Engineer: The target is methylated-DNA--protein-cysteine methyltransferase from Bacteroidota: MEESQTMPTRKKTSQRKSKEHNFFEDVYEVVKLIPKGRVTSYGAIARYLGTKMSARMVGWAMNAAHTQKIAAHRVVNSQGLLTGKHHFKTPTAMQRALEKDGVKVIKDKVVDFQDRLWDPSQELI

The starting minibinder is: MTKEERELAELREEKKGTNKILRALVDYIRDHGSSEELIKAVEETIAVSNRIFSRIVEVEDIIEEQRRARQ

Predicted structure:
Amino acid sequence: MEESQTMPTRKKTSQRKSKEHNFFEDVYEVVKLIPKGRVTSYGAIARYLGTKMSARMVGWAMNAAHTQKIAAHRVVNSQGLLTGKHHFKTPTAMQRALEKDGVKVIKDKVVDFQDRLWDPSQELI
Amino acid sequence: MTKEERELAELREEKKGTNKILRALVDYIRDHGSSEELIKAVEETIAVSNRIFSRIVEVEDIIEEQRRARQ
């Protein structure tokens, strides 16, 4: 069998064969992996997914995230600001969920944001 | 099923429909590039979705209030 030496078998058995992939699904799979007590940014997700999509387009996916059972509260902007809070049921719901994770928020900004930052390009390699 | 429960079910179906449209538009942009018209269509779809979500939250509150009043 010479095929395994010249061709990666992994492509033939990829998860892409078993279901339709779309950008929203790819974003939500990354969000599911953010650890409790950590946050990431829209831009960090976009960079990890290797798309031509921007942080803005990840934000579009996050707009629909409240219909998903994922920790959408762990995605913030590149400055650590809770710009996505408007997609939660109340003005404080995002902050309360982060504080349940042990992430302190003051004036809509994650305290010690750089220490809390979970970059999927660094963490999932 | 109460009038409010019927409305909630319809709103949830409308929300699902707007999410399908949004997903399709964004996937198209990913695969073929954006245009001002496509971005506007995405933003209009988001605006509709947000209005539906706001009404869902309101109707859920009404249903919960009714449920508590029966107890």

Analyst: All structures and outcomes here come from computation, not from experiment.

Engineer: Is predicted binding up, down or flat after I46F, in the binder's second helix?

Analyst: Down. Neither the starting design nor this variant can be placed reliably on the target, so no contact explains the drop.

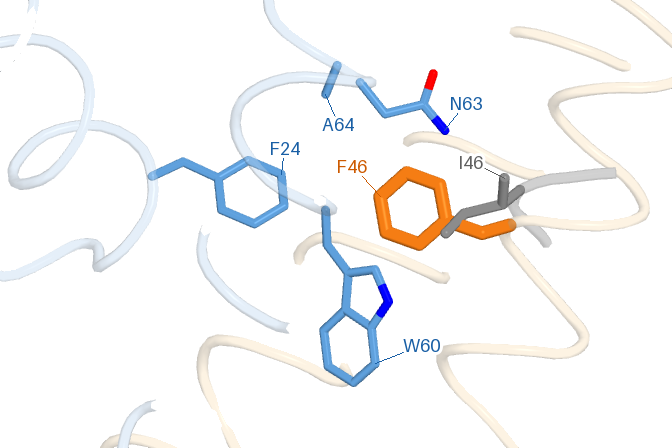
I46F, with the old side chain gray, the new one orange, and target residues F24, W60, N63 and A64 blue. These views use one predicted model apiece and draw its polar contacts as dashes; some don't hold up in repeat predictions, and the text doesn't count them.

Engineer: Does D27N, in the first helix, model as a stronger binder, a weaker binder or no change?

Analyst: A weaker binder. The substitution removes a negative charge, but with the binding position still uncertain, the cause is unclear.

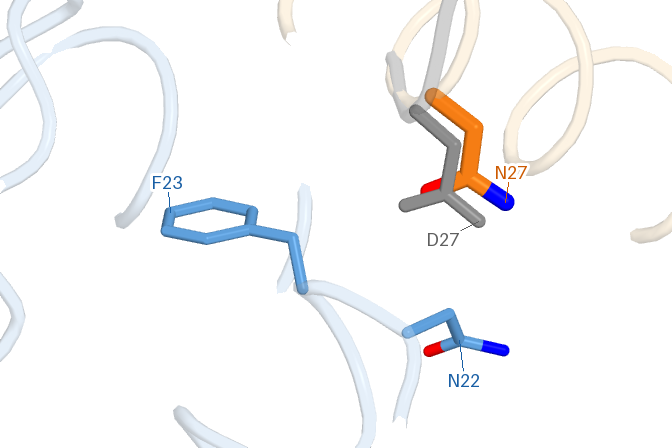
D27N with target residues N22 and F23.

Engineer: Does D27F leave predicted binding unchanged?

Analyst: No, it goes down. An aromatic ring here also yields no dependable complex. The starting design remains the template, the design on which each substitution is made.

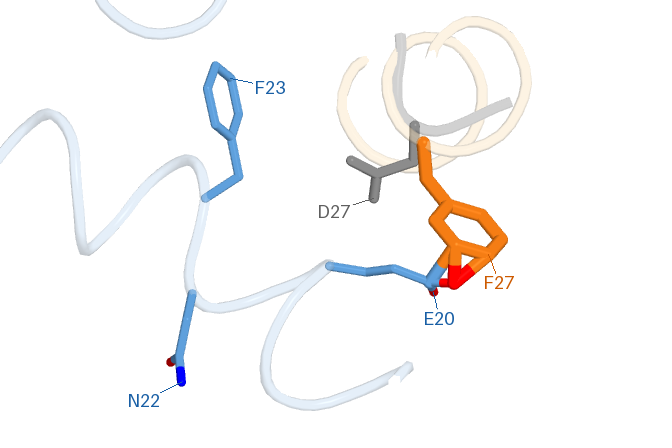
D27F with target residues E20, N22 and F23.

Engineer: Would F53W, in the second helix, likely compromise the binder's hold?

Analyst: Unlikely; the predicted hold stays about the same. The tryptophan rests against target H66, where previously no placement was clear, but it is not carried forward.

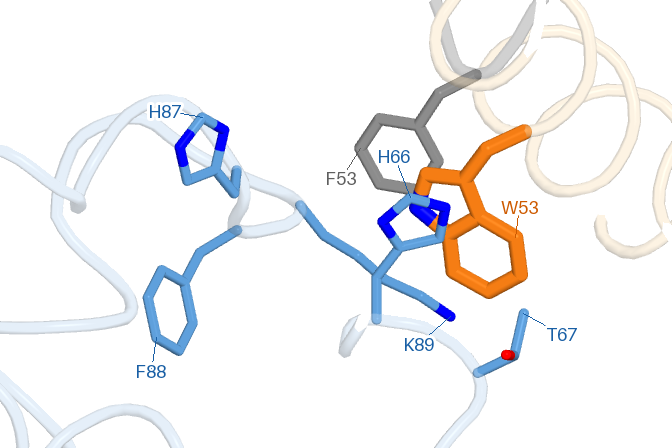
F53W with target residues H66, T67, H87, F88 and K89.

Engineer: Is K15Y, in the first helix, predicted to be beneficial, detrimental or neutral?

Analyst: Beneficial. Where the lysine had no definite partner, tyrosine hydrogen-bonds to target H66 and lies against H66 and T67. A ring tipped with a hydroxyl offers both packing and polar bonding, which plausibly suits this patch. This variant becomes the template.

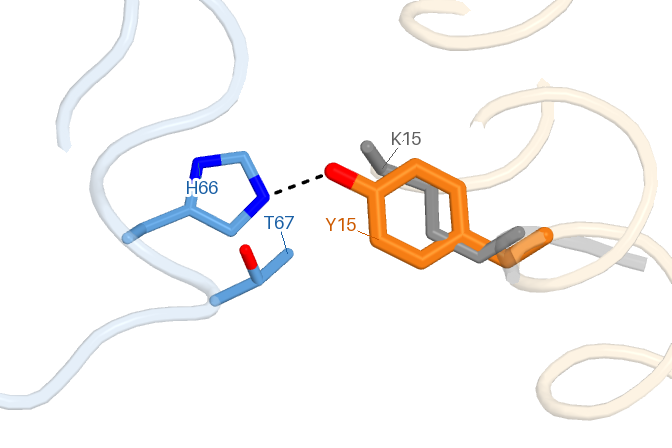
K15Y with target residues H66 and T67.

Engineer: Up, down or flat: modelled binding after D31K, in the first helix?

Analyst: Down. The aspartate only grazes target K19, yet with lysine the binder's placement becomes uncertain. Repulsion between the two lysines may contribute.

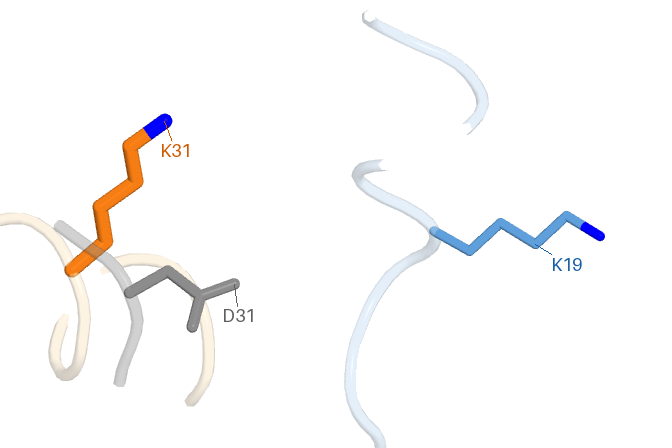
D31K with target residue K19.

Engineer: How does the prediction sort V42W, in the second helix: stronger, weaker or no change?

Analyst: Much weaker. Valine sits against target W60, and the variant has no reliable binding position. There is probably too little room for a second tryptophan.

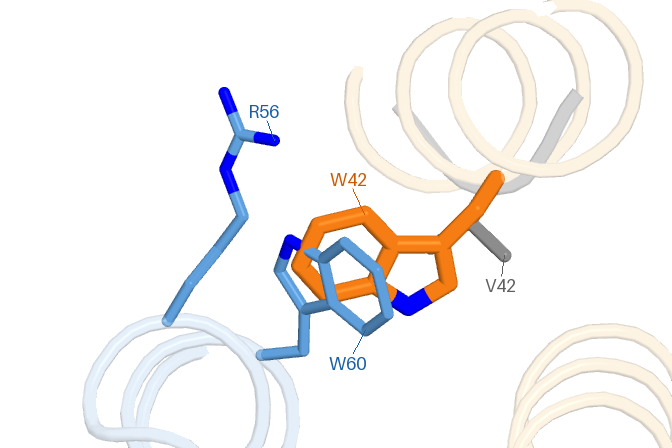
V42W laid onto the earlier design's pose, with target residues R56 and W60.

Engineer: Does the neighbouring substitution E43R leave computed binding unchanged?

Analyst: No, it falls steeply. Glutamate forms a salt bridge with target R56, whereas arginine would bring like charges together. That may be part of why the complex becomes poorly defined.

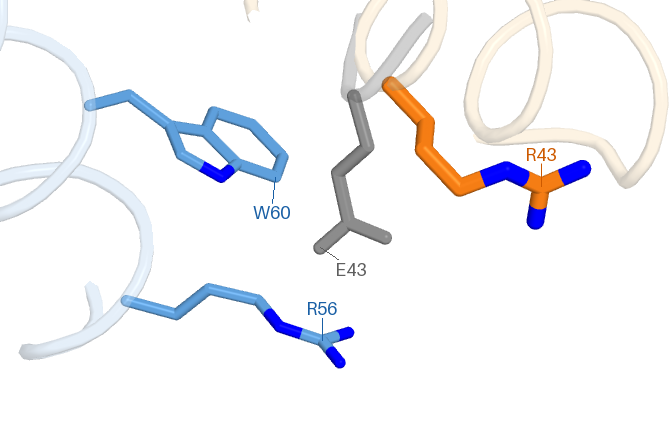
E43R laid onto the earlier design's pose, with target residues R56 and W60.

Engineer: Would F53W likely compromise the hold now that the template carries Y15?

Analyst: Unlikely; the hold is predicted to tighten, and W53 joins the template. Both rings lean on target H66, though the larger may cover it better. Since the same substitution is neutral without binder Y15, its benefit seems to depend on that tyrosine settling the binder in place.

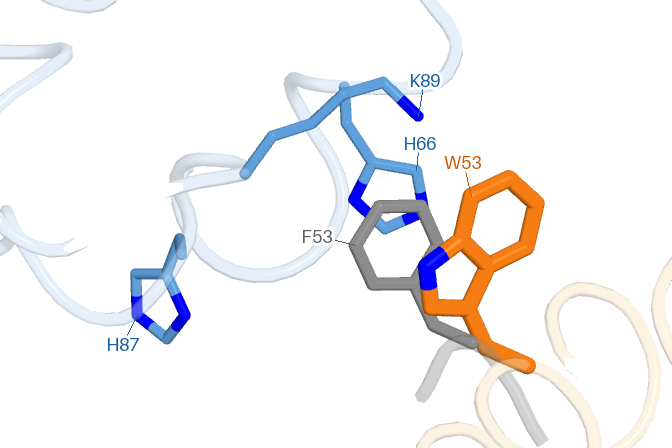
F53W with target residues H66, H87 and K89.

Engineer: Which label fits L22F, in the first helix: beneficial, detrimental or neutral?

Analyst: Strongly detrimental, by prediction. Leucine nestles against target F24, while phenylalanine leaves no trustworthy placement. Both are hydrophobic, so the ring's size or rigidity is the likely problem.

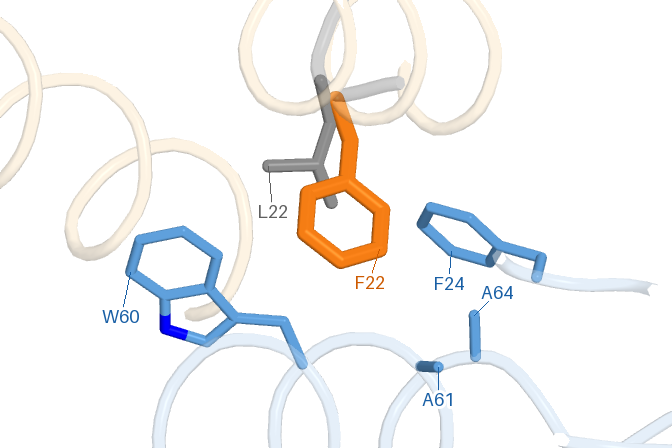
L22F with target residues F24, W60, A61 and A64.

Engineer: Is expected binding up, down or flat after V42A?

Analyst: Down. Alanine still touches target W60 but presumably buries less of it than valine does. With tryptophan also unfavorable, this position appears to need an intermediate size.

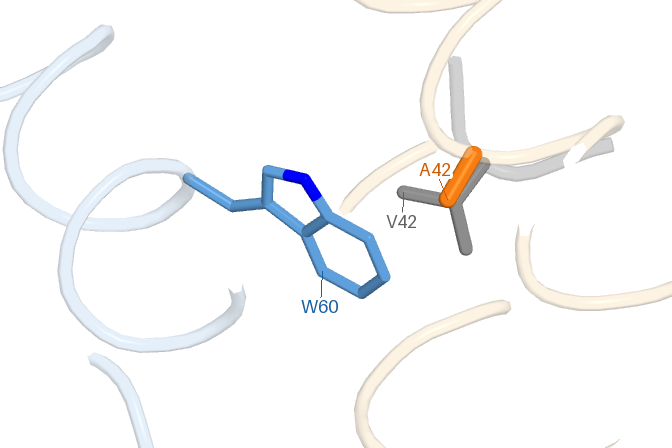
V42A with target residue W60.

Engineer: Does E43I give a stronger binder, a weaker binder or no change?

Analyst: A far weaker one in the prediction. In this template, glutamate both pairs with target R56 and lies along W60. Isoleucine gives no clear binding position, suggesting that a branched hydrophobic group cannot replace the flexible, charged one.

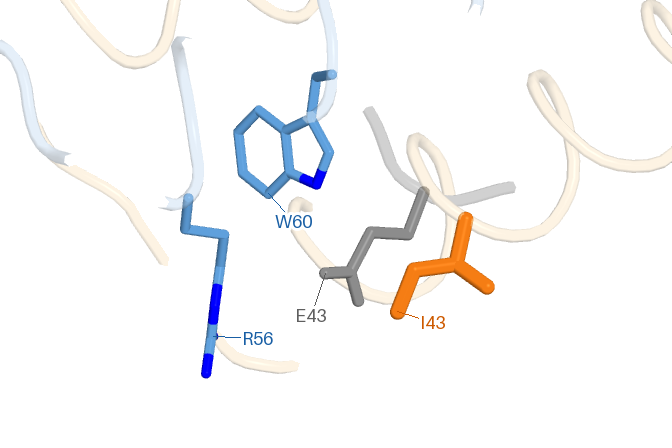
E43I with target residues R56 and W60.

Engineer: Does I39M, in the second helix, leave modelled binding unchanged?

Analyst: No, it drops sharply. Methionine keeps isoleucine's contact with target W60 and adds one with R56, so the contacts do not explain the loss.

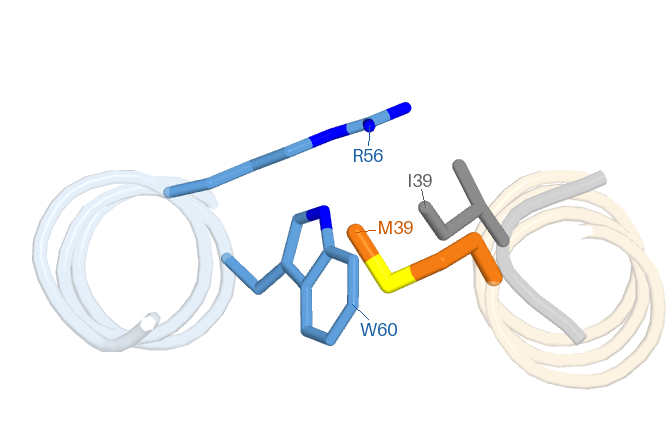
I39M with target residues R56 and W60.

Engineer: Would E43Y likely compromise the hold?

Analyst: Yes, the predicted hold suffers badly. Tyrosine meets target W60 and hydrogen-bonds to it, but the salt bridge to R56 disappears, and binder I39 loses its own contact with W60. The new ring may disturb the surrounding fit more than its bond repays.

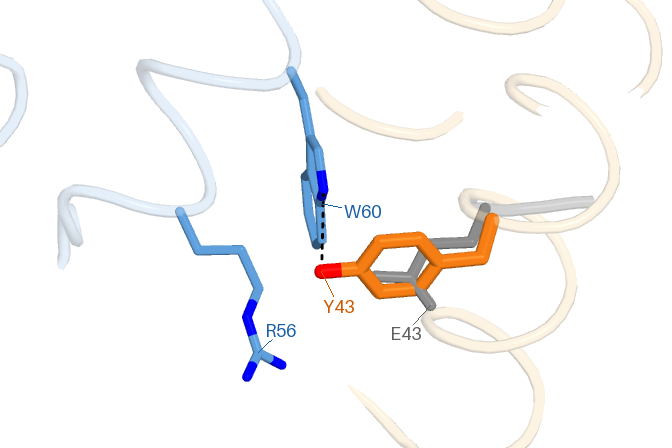
E43Y with target residues R56 and W60.

Engineer: Is R23F, in the first helix, beneficial, detrimental or neutral?

Analyst: It is predicted to be highly beneficial, and this variant becomes the template. Arginine touches target F24 and forms a salt bridge with E25. Phenylalanine gives up the bridge and settles against target N22 and F24. Binder R30 also gains contact with target F23, and binder I39 with target R56. Packing a ring beside this aromatic patch is probably worth more than the charge pair.

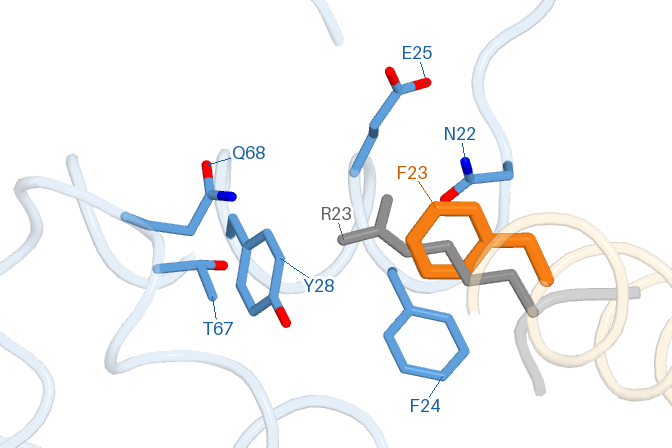
R23F with target residues N22, F24, E25 and Y28.

Engineer: Up, down or flat: predicted binding after I46A?

Analyst: Far down. Isoleucine presses on target W60, while alanine keeps no consistent contact. Binder N50 loses its hydrogen bond to target N63, and binder I39 parts from target R56, although binder E43 regains its salt bridge there. The short side chain probably leaves a gap beside W60.

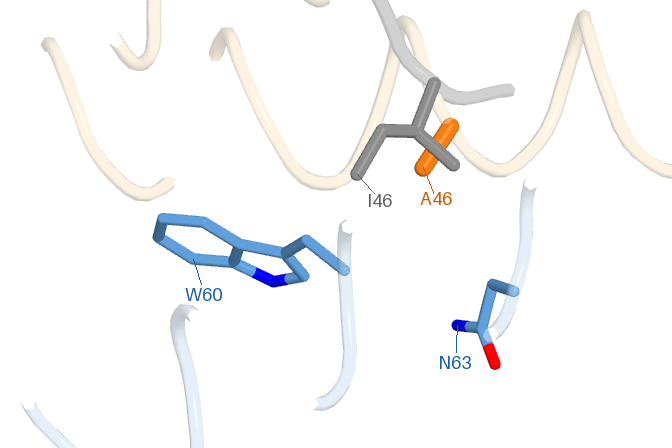
I46A with target residues W60 and N63.

Engineer: On the current template, does D27N model as stronger, weaker or no change?

Analyst: Much weaker. Aspartate rests on target N22 and hydrogen-bonds to the backbone of target F23; asparagine merely brushes H21. Binder R30 also loses its contacts with target H21, F23 and D26, and a new contact between binder W53 and target T67 does not compensate. A carboxylate accepts hydrogen bonds more strongly than an amide, and may anchor this whole network.

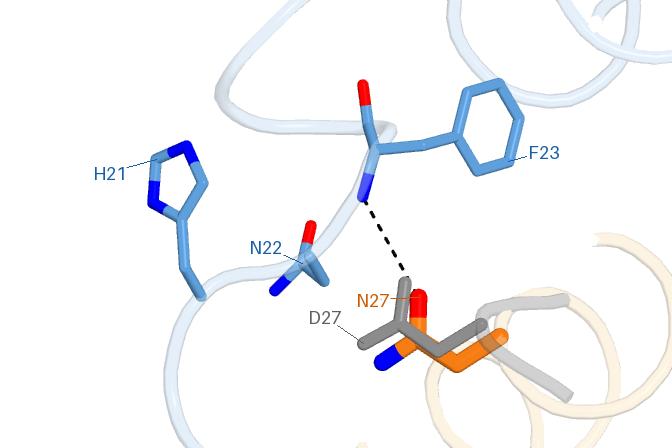
D27N with target residues H21, N22 and F23.

Engineer: Does D31P leave computed binding unchanged?

Analyst: No, it falls a long way. The residue's backbone hydrogen bond to target K52 survives, and binder E43 and W53 gain contacts with target R56 and T67, respectively. However, binder R30 loses its bond to the backbone of target H21. Proline lacks the amide hydrogen that a helix uses, so it may distort the helix around R30.

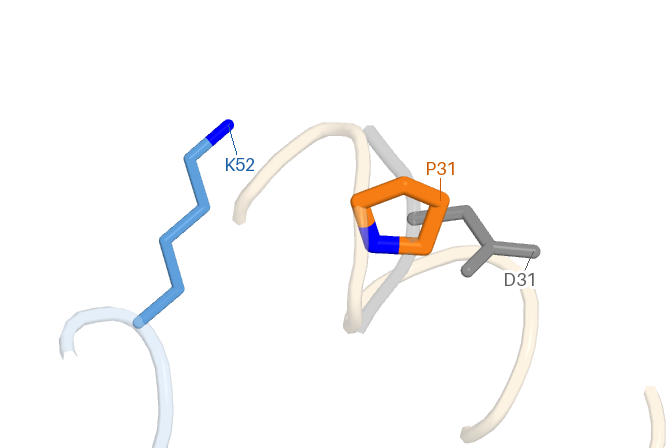
D31P with target residue K52.

Engineer: Would R30S, in the first helix, likely compromise the hold?

Analyst: Yes, severely, according to the prediction. On the target, arginine bonds to the H21 backbone, lies against F23 and M53, and forms a salt bridge with D26. Serine only skims K52 and M53, apparently lacking the reach and charge. Farther away, binder Y15 loses its bond to target H66 and its contact with T67, and binder F23 leaves target N22, suggesting that the whole helix shifts.

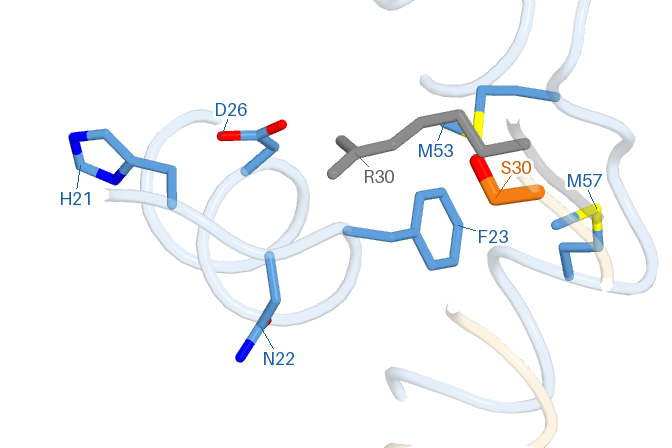
R30S with target residues H21, F23, D26 and M53.

Engineer: Which design comes out best overall?

Analyst: K15Y+R23F+F53W, which has a well-defined modelled interface and is predicted to bind far better than the start: MTKEERELAELREEYKGTNKILFALVDYIRDHGSSEELIKAVEETIAVSNRIWSRIVEVEDIIEEQRRARQ

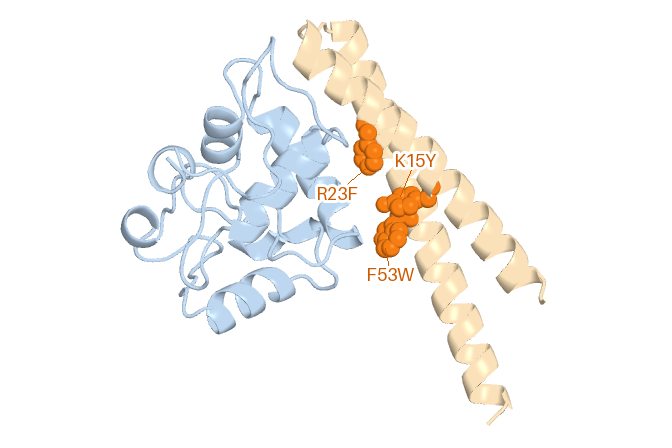
The final complex, with the target pale blue, the binder pale orange, and side chains that differ from the start as orange spheres.

Engineer: What does this target want from a binder?

Analyst: The predictions favor aliphatic side chains around target W60, supplied by binder V26, I29, I39, V42 and I46, although the first two are never varied. Alongside them, glutamate at binder position 43 beats arginine, isoleucine and tyrosine, even though the final complex shows it touching W60 without the salt bridge to R56.

They also favor aromatic rings in specific places: binder Y15 and W53 against target H66, and binder F23, together with L22, against target F24. The target's H21 to D26 stretch calls for aspartate at binder position 27 and arginine at 30, both bonding to its backbone, while binder N50 bonds to target N63.

The changes to avoid, by these predictions, are bulky rings at binder positions 22, 42 and 46, alanine at 42 or 46, methionine at 39, lysine or proline at 31, and loss of the charged side chains at 27, 30 and 43.